Q: The target is methylated-DNA–protein-cysteine methyltransferase from Helicobacter, and the binder is a 65-residue minibinder.
Target sequence: MQGGVYTLQWDKDFLHFGIYEQNGYITRIEYNPNPLALAESQKTPLSNECANELQGYFAGELCSFNVPILPQGSAFELRVWRALCEIPYGEVKSYKDIAKAINAPRASRAVGNANHHNPLMILIPCHRVVHSNGTLGGYALGLEFKAKLLGLEQRFATKRR
Starting binder, the first baseline: MIERFLRTAARTLDELSDEQIEVLLLLFRRLAAPTSDEDVRGFAERIEAEAPDAFREFLRRWAAR

Computed backbone of the complex, before any changes:
């Protein structure tokens, strides 16, 4: 597995991401990676492309990712993650919506667990899944981060319309 | 970039589960929309969202040309 640690800018903040590839696919994204990963960073053309797309996303310039991704997980997790990828930029779905979309309508909690195990944050948009009543639910990096991602997408989705 | 995507998918084809192929199929349909390759675009327009066997067959044929 090859990849590197990137510093990306979001407004006035700097964020640190590990971006990793295997067999020609992006397979893992980590926020604030371990310092040892920084010392062993071996950036590739593909991980650079992913970093550039993420930078464009934070700038509001990119609404879909074109780098090839390949998440690894259980068959159920893969079904959830694929369904997440169908949620349009600037839109949200509920945990129940996703459970129904994958033909497991009673599995809303399991959908939440799959979201928690998402190996490719942002590229697989688990932040676009909220409770039916509009409350955010959970997010691996906390609800403030999730709200900022949703706010970014709402702002730029309106500009594109 | 669709050409690189298709080369990678064709190369790794036999190592991937049907569920992983379906993730790639979703990405393929998005990447194929702006292509000038009529065979690629035509297939993307016809293919069902959950058709891993059809996508595997397309990848094999694409790689052979």
């Amino acid at each position: 597995m090859q990849g590197g640690v990137y510093t990306l800018q979001w407004d006035k903040d700097f964020l640190h991401f590990g971006i990793y590839e295997q067999n020609g696919y992006i397979t893992r994204i980590e926020y604030n990676p371990n310092p040892l990963a920084l010392a062993e960073s071996q950036k590739t053309p593909l991980s650079n492309e992913c970093a550039n797309e993420l930078q464009g996303y934070f700038a509001g310039e990119l609404c879909s990712f074109n780098v090839p991704i390949l998440p690894q997980g259980s068959a159920f997790e893969l079904r959830v993650w694929r369904a997440l990828c169908e949620i349009p930029y600037g839109e949200v779905k509920s945990y129940k919506d996703i459970a129904k979309a994958i033909n497991a309508p009673r599995a809303s909690r399991a959908v939440g667990n799959a979201n928690h195990h998402n190996p490719l944050m942002i590229l697989i948009p688990c932040h676009r899944v909220v409770h039916s009543n509009g409350t955010l639910g959970g997010y691996a990096l906390g609800l403030e981060f999730k709200a900022k991602l949703l706010g970014l997408e709402q702002r730029f989705a309106t500009k594109r319309r | 970039m669709i050409e690189r995507f298709l080369r990678t998918a064709a190369r790794t084809l036999d190592e991937l589960s049907d569920e992983q192929i379906e993730v790639l199929l979703l990405l393929f349909r998005r990447l194929a929309a702006p292509t000038s390759d009529e065979d690629v675009r035509g297939f993307a327009e016809r293919i069902e969202a959950e058709a891993p066997d059809a996508f595997r067959e397309f990848l094999r044929r694409w790689a052979a040309r």
The structures and the effects of mutations described here all come from computation on modelled interfaces, not from experiment. In the first mutant, the binder's R30, on its second helix, becomes phenylalanine: R30→F. What happens?

A: R30→F is predicted to be strongly damaging, so the baseline stays as it is. In the baseline, the R30 side chain hydrogen-bonds to the backbone of the target's F65 and lies against the target's S64. With F30, the model no longer settles on a definite binding position. A likely reason is that phenylalanine is aromatic and uncharged, and its side chain cannot replace that hydrogen bond.

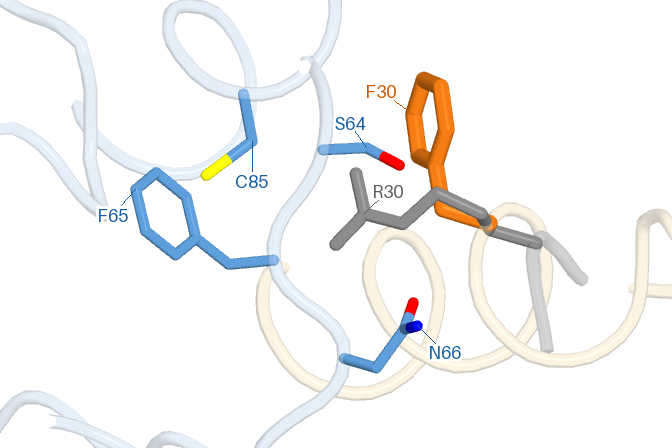
Close-up of R30→F laid onto the baseline's pose, with the old side chain gray, the new one orange and the target's S64, F65, N66 and C85 blue. Here and below, any dashes link polar atoms that lie close in one sampled model; the description keeps to bonds found in a majority of the models.

Q: The next mutant has two mutations, L27→E on the second helix and S36→P in a loop. How does it fare?

A: The calculation strongly disfavors the pair, and the baseline is unchanged. L27 rests against the target's P68, while S36 has no steady contact with the target. Once both are changed, the predicted binding position becomes uncertain. The contacts don't show which mutation is responsible, or why.

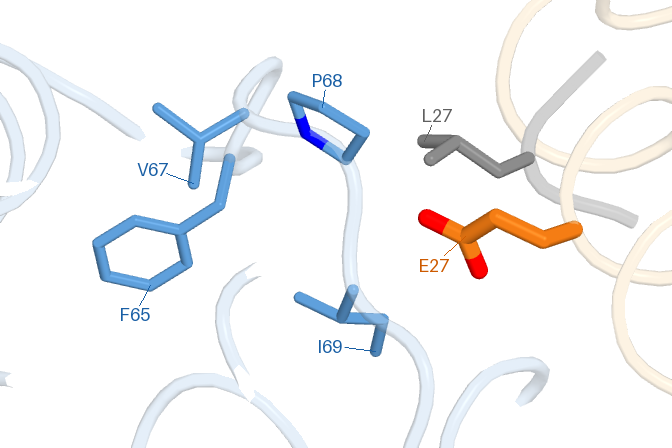
Close-up of L27→E, with the target's F65, V67, P68 and I69.

Q: Suppose the same two mutations, L27→E and S36→P, are joined by V23→L, one turn earlier on the second helix. Does that alter the picture?

A: Yes, predicted affinity increases over the baseline, and all three mutations are carried forward. V23 touches only the target's R82; L23 touches both P71 and R82. E27 now lies against the target's I69, and its side chain hydrogen-bonds to the I69 backbone. P36 still has no steady target contact. There are losses too: the binder's E22 and E50 give up their salt bridges with R82, though E22 gains a backbone hydrogen bond to it.

Since the pair without V23→L does so badly, L23 appears to be what makes the combination workable. Its larger greasy side chain, reaching P71, may help.

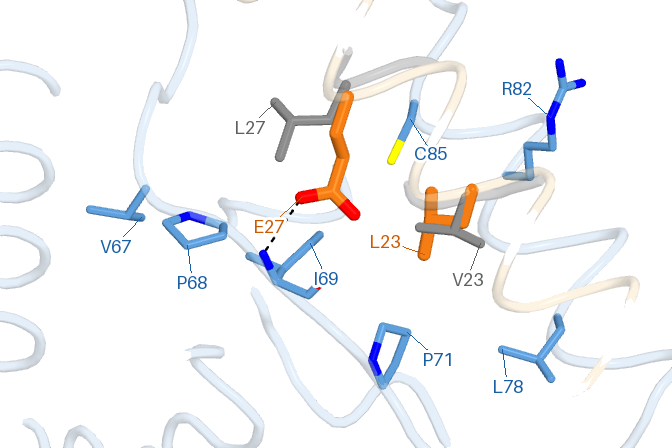
Close-up of V23→L and L27→E, with the target's V67, P68, I69, P71, L78, R82 and C85.

Q: On this new baseline, a mutant combines R11→Y and E15→Y on the first helix with L31→S on the second. What is the effect?

A: The trio is predicted to be severely harmful, and it is not kept. R11's side chain hydrogen-bonds to the backbone of the target's N23, E15 only grazes N23, and L31 rests on the target's N66. The mutant has no reliable predicted position. Serine is smaller than leucine and offers less to pack with, which may contribute, but the three effects can't be separated.

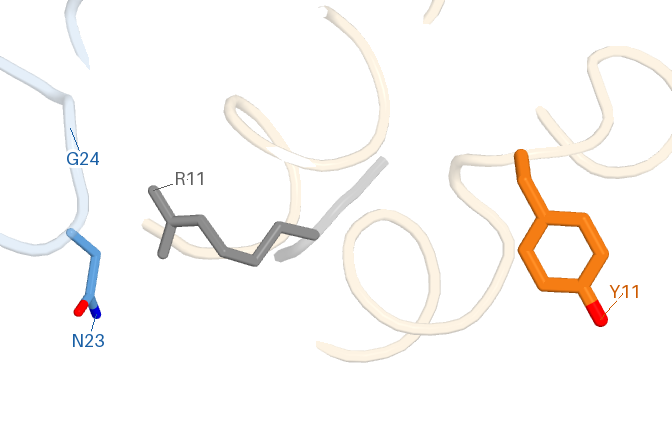
Close-up of R11→Y laid onto the baseline's pose, with the target's N23 and G24.

Q: What about M1→D at the start of the chain, E15→D on the first helix and E19→F on the second?

A: Predicted affinity falls sharply, so the baseline holds. M1 lies against the target's N66, E15 is at the edge of N23, and E19 rests on the target's A75, L78 and R79. None of these contacts can be relied on in the mutant, whose pose is uncertain. E19→F removes a negative charge beside the positively charged R79, a plausible cost, but the other two mutations may also matter.

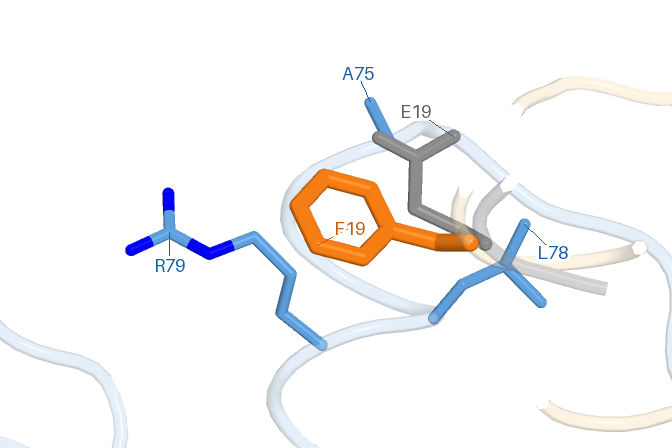
Close-up of E19→F, with the target's A75, L78 and R79.

Q: Then take that position alone: E19→Q, with nothing else changed. Is it tolerated?

A: No, it is predicted to be highly damaging, and E19 remains in the baseline. Glutamine is close to glutamate in size but carries no charge. E19 sits against A75, L78 and R79 of the target, and the Q19 mutant loses its well-defined predicted position. Because the shape changes so little, the lost negative charge near R79 is the likeliest reason.

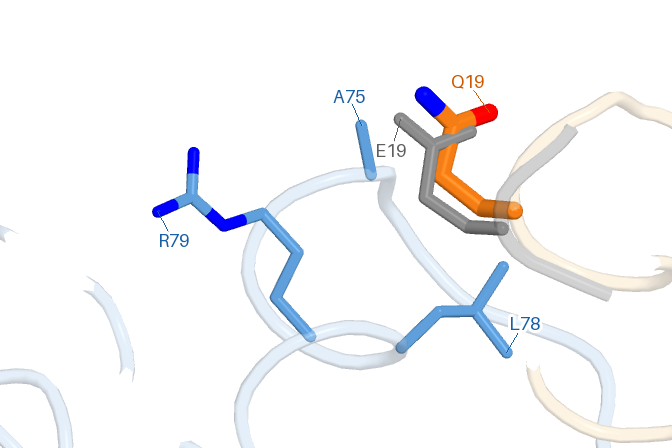
Close-up of E19→Q, with the target's A75, L78 and R79.

Q: Two neighbors on the second helix could both become large aromatics: E22→W and L23→W. How does the calculation judge them?

A: It strongly disfavors them, even though they touch more of the target, and the baseline is kept. W22 lies against the target's L78, R79 and R82. W23 spreads over I69, L70, P71, L78, W81, R82 and I124, and its side chain hydrogen-bonds to the I69 backbone. Elsewhere, the binder's R11 loses its hydrogen bond to N23, T12 no longer rests on Y25, and L16 leaves L70.

The bulk of two tryptophans may shift the binder enough to cost those contacts. More contact is not automatically better.

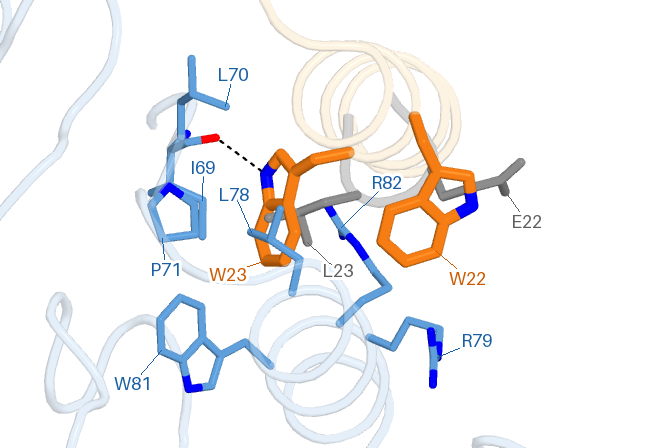
Close-up of E22→W and L23→W, with the target's I69, L70, P71, L78, R79, W81 and R82.

Q: Two positions away from the target come next: D14→G on the first helix and E48→P in a loop. Do they matter?

A: The pair is predicted to be advantageous, and both mutations join the baseline. Neither residue has a steady target contact before or after. Other contacts rearrange: the binder's R30 side chain regains its hydrogen bond to the F65 backbone and A49's backbone bonds to R82, while L16 leaves L70 and Q20 loses its bond to the P71 backbone. These mixed changes don't explain the gain, nor do they show which mutation brings it.

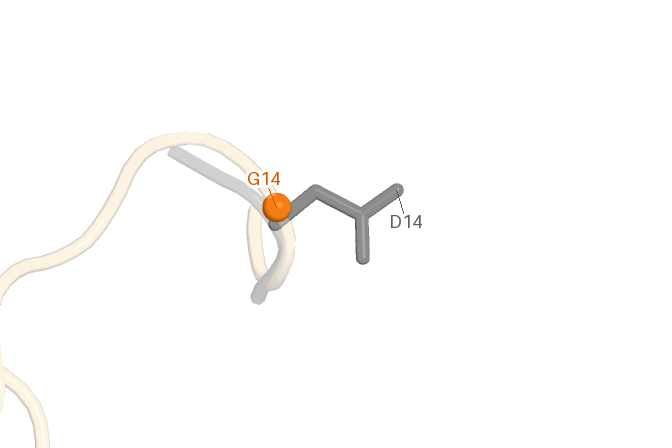
Close-up of D14→G, where no target residue is near enough to be drawn.

Q: With G14 and P48 in place, consider R11→K on the first helix together with E19→R and L26→I on the second.

A: This mutant is predicted to be very harmful and is dropped. R11 bonds to the backbone of the target's N23, E19 rests on A75 and L78, and L26 on C85 and E86. The model finds no trustworthy position for the mutant. E19→R puts a positive charge in a region that already holds the target's R79 and R82, so repulsion is a reasonable suspicion, though not an isolated cause.

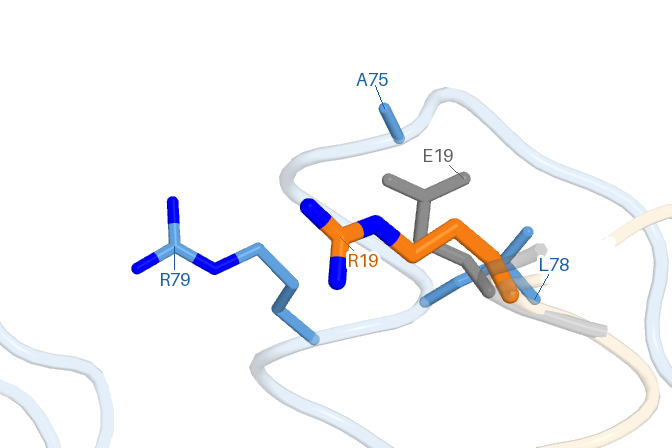
Close-up of E19→R, with the target's A75, L78 and R79.

Q: What if L24, in the middle of the second helix, becomes glutamate?

A: L24→E alone brings a large drop in predicted affinity, and L24 stays. The leucine lies against the target's Y25 and L70, and with E24 the predicted pose is no longer dependable. A charged side chain is poorly suited to a greasy contact with L70, which probably accounts for the loss.

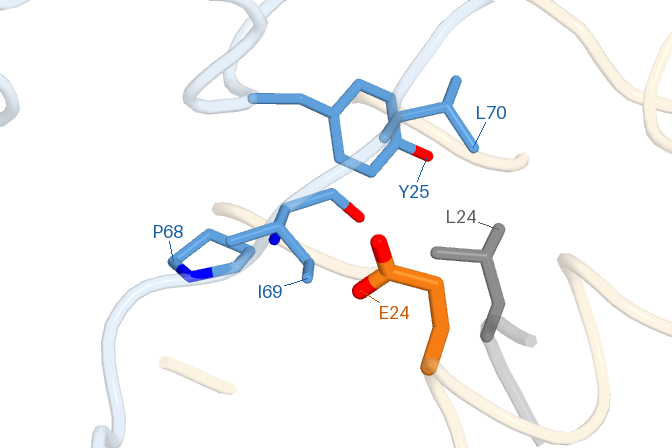
Close-up of L24→E laid onto the baseline's pose, with the target's Y25, P68, I69 and L70.

Q: And L13→A on the first helix, where the leucine has no steady target contact?

A: It is favored by the calculation, and A13 enters the baseline. The alanine doesn't touch the target either. Around it, the binder's L16 returns to the target's L70, and R30's side chain bonds to the backbone of C85 instead of F65. Less helpfully, the binder's R29 comes near the like-charged R82, and A49 loses its bond there. The direct contacts offer no clear reason for the improvement.

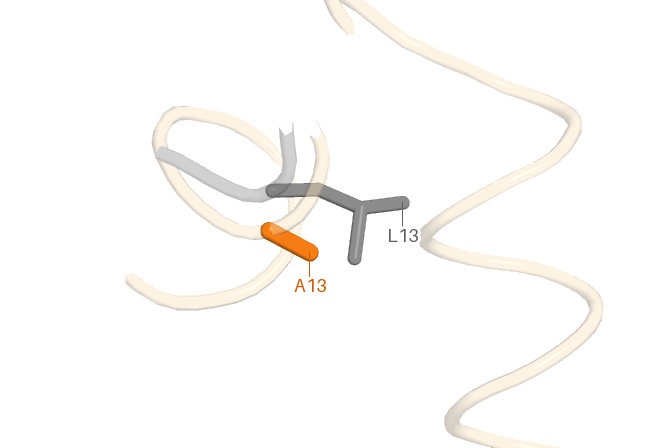
Close-up of L13→A, where no target residue is near enough to be drawn.

Q: Next, L23→F and E27→Q on the second helix are combined with F43→A on the third. Which way does this go?

A: Hardly either way: the mutations are tolerated together, with no real change in predicted affinity, so they are not adopted. F23 reaches more of the target than L23 does, touching I69, P71, W81, R82, C85 and I124. Q27 keeps E27's contact with I69 and the hydrogen bond to its backbone. Position 43 has no steady target contact in either form. Q27 is polar like glutamate, which may be why that bond survives.

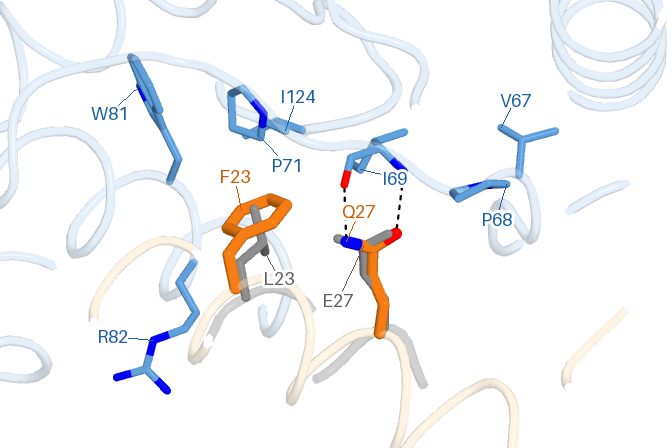
Close-up of L23→F and E27→Q, with the target's V67, P68, I69, P71, W81, R82 and I124.

Q: How about trimming two greasy residues, F5→L on the first helix and L26→S on the second?

A: The two together are predicted to be badly damaging, and the baseline remains. F5 lies against the target's P68, which L5 only just reaches. L26 rests on E86; S26 instead hydrogen-bonds to E86 and touches R82. The new polar bond evidently doesn't make up for the losses. Reduced greasy contact is a fair inference, but the two mutations can't be told apart.

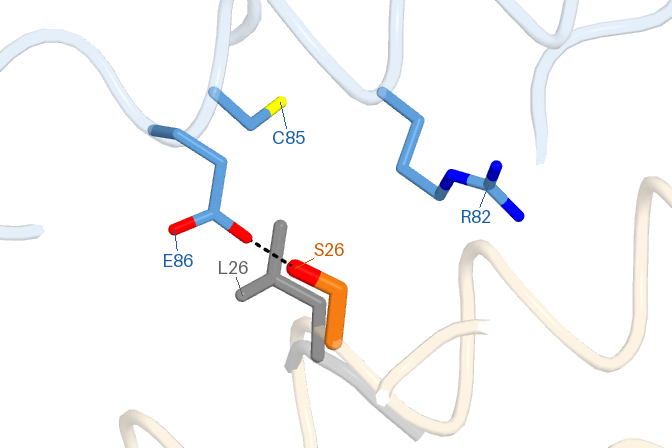
Close-up of L26→S, with the target's R82, C85 and E86.

Q: Is the contact made by M1 important? Try M1→N.

A: Apparently not much: M1→N is predicted to be harmless, with affinity about level, and M1 is retained. M1 rests on the target's N66, whereas N1 makes no steady contact. The small effect suggests that this contact at the chain's end contributes little.

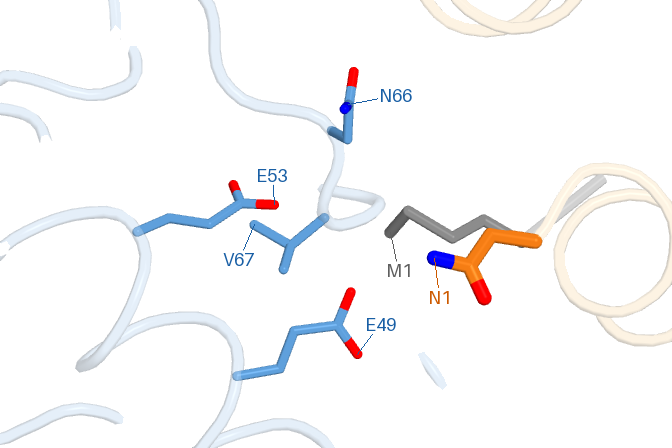
Close-up of M1→N, with the target's E49, E53, N66 and V67.

Q: One mutant changes three residues of the current baseline: L23→V and E27→L on the second helix, and P48→E in the loop.

A: It is strongly disfavored, and L23, E27 and P48 all stay. L23 touches the target's P71 and R82, and E27 bonds to the backbone of I69; P48 has no steady contact. The mutant's predicted position is unreliable. L27 has no polar side chain to make the I69 bond, a plausible cost. That can't be the whole story, though, since the starting binder carries the same V23, L27 and E48 and still has a definite predicted pose.

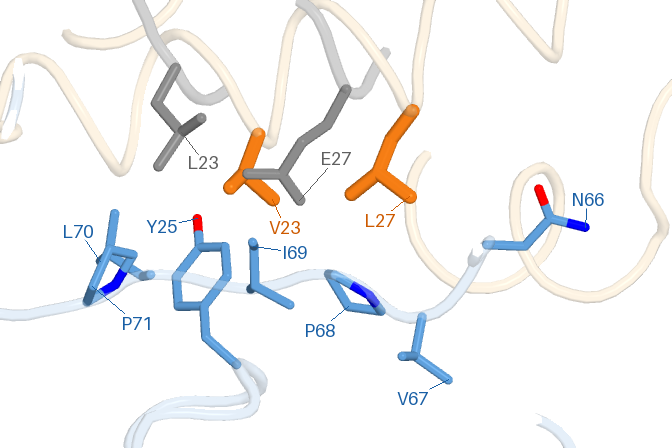
Close-up of L23→V and E27→L laid onto the baseline's pose, with the target's Y25, N66, V67, P68, I69, L70 and P71.

Q: Now G14→D on the first helix is paired with E27→Q on the second. What is predicted?

A: Predicted affinity is essentially unchanged, so the baseline stands. Position 14 still doesn't touch the target, and Q27 again keeps the bond to the I69 backbone. The binder's E50 gains a salt bridge with R82, while R30 switches its bond from the C85 backbone to that of F65. The side chain's polarity at 27 seems to matter more than its charge.

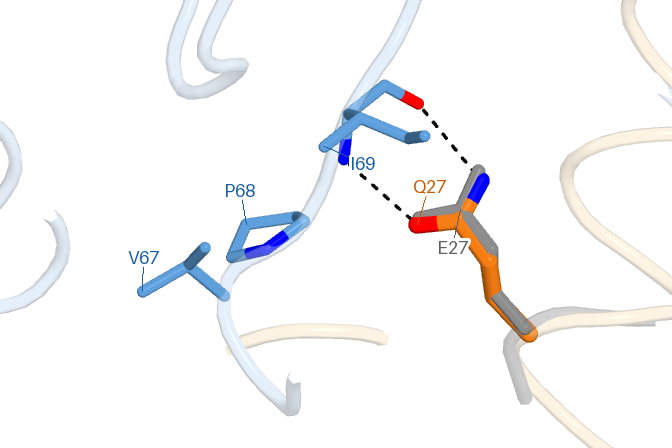
Close-up of E27→Q, with the target's V67, P68 and I69.

Q: Which design is the overall best, then?

A: It is the baseline that has stood since L13→A. It carries L13→A, D14→G, V23→L, L27→E, S36→P and E48→P, and its predicted affinity is far above the start's. Whether it really binds is unknown.
Best design: MIERFLRTAARTAGELSDEQIELLLLEFRRLAAPTPDEDVRGFAERIPAEAPDAFREFLRRWAAR

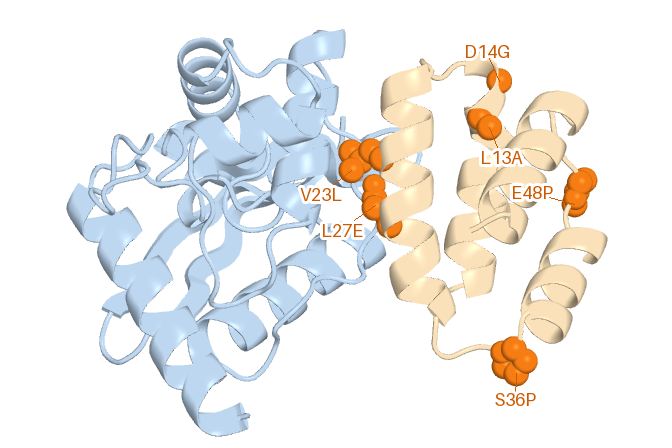
The whole complex, with the target pale blue, the binder pale orange and the side chains that differ from the start shown as orange spheres.

Q: What does this target want from a binder?

A: The predictions favor a second helix that matches the target's mix of greasy and positively charged surface. Position 19 should be glutamate, beside A75, L78 and R79: glutamine alone is very damaging, and the mutants with phenylalanine or arginine there also fail. Position 24 should be greasy against Y25 and L70, not charged. Position 30 favors arginine, whose side chain can bond to the backbone of F65 or C85; phenylalanine fails.

Position 23 suits leucine, and phenylalanine is tolerated in company, while the mutant with paired tryptophans does badly. At 27, glutamate or glutamine can bond to the I69 backbone, but glutamate is helpful only in the mutant that also has L23.

Other lessons are less certain, because mutations came together. Keeping R11 near N23, F5 on P68, L26 by E86 and L31 on N66 looks prudent. M1 appears replaceable by asparagine. Away from the interface, L13→A is helpful by itself, and D14→G with E48→P is helpful as a pair, though the contacts don't say why. Above all, avoid losing the negative charge at 19, placing a charge at 24, or adding bulk merely to touch more of the target.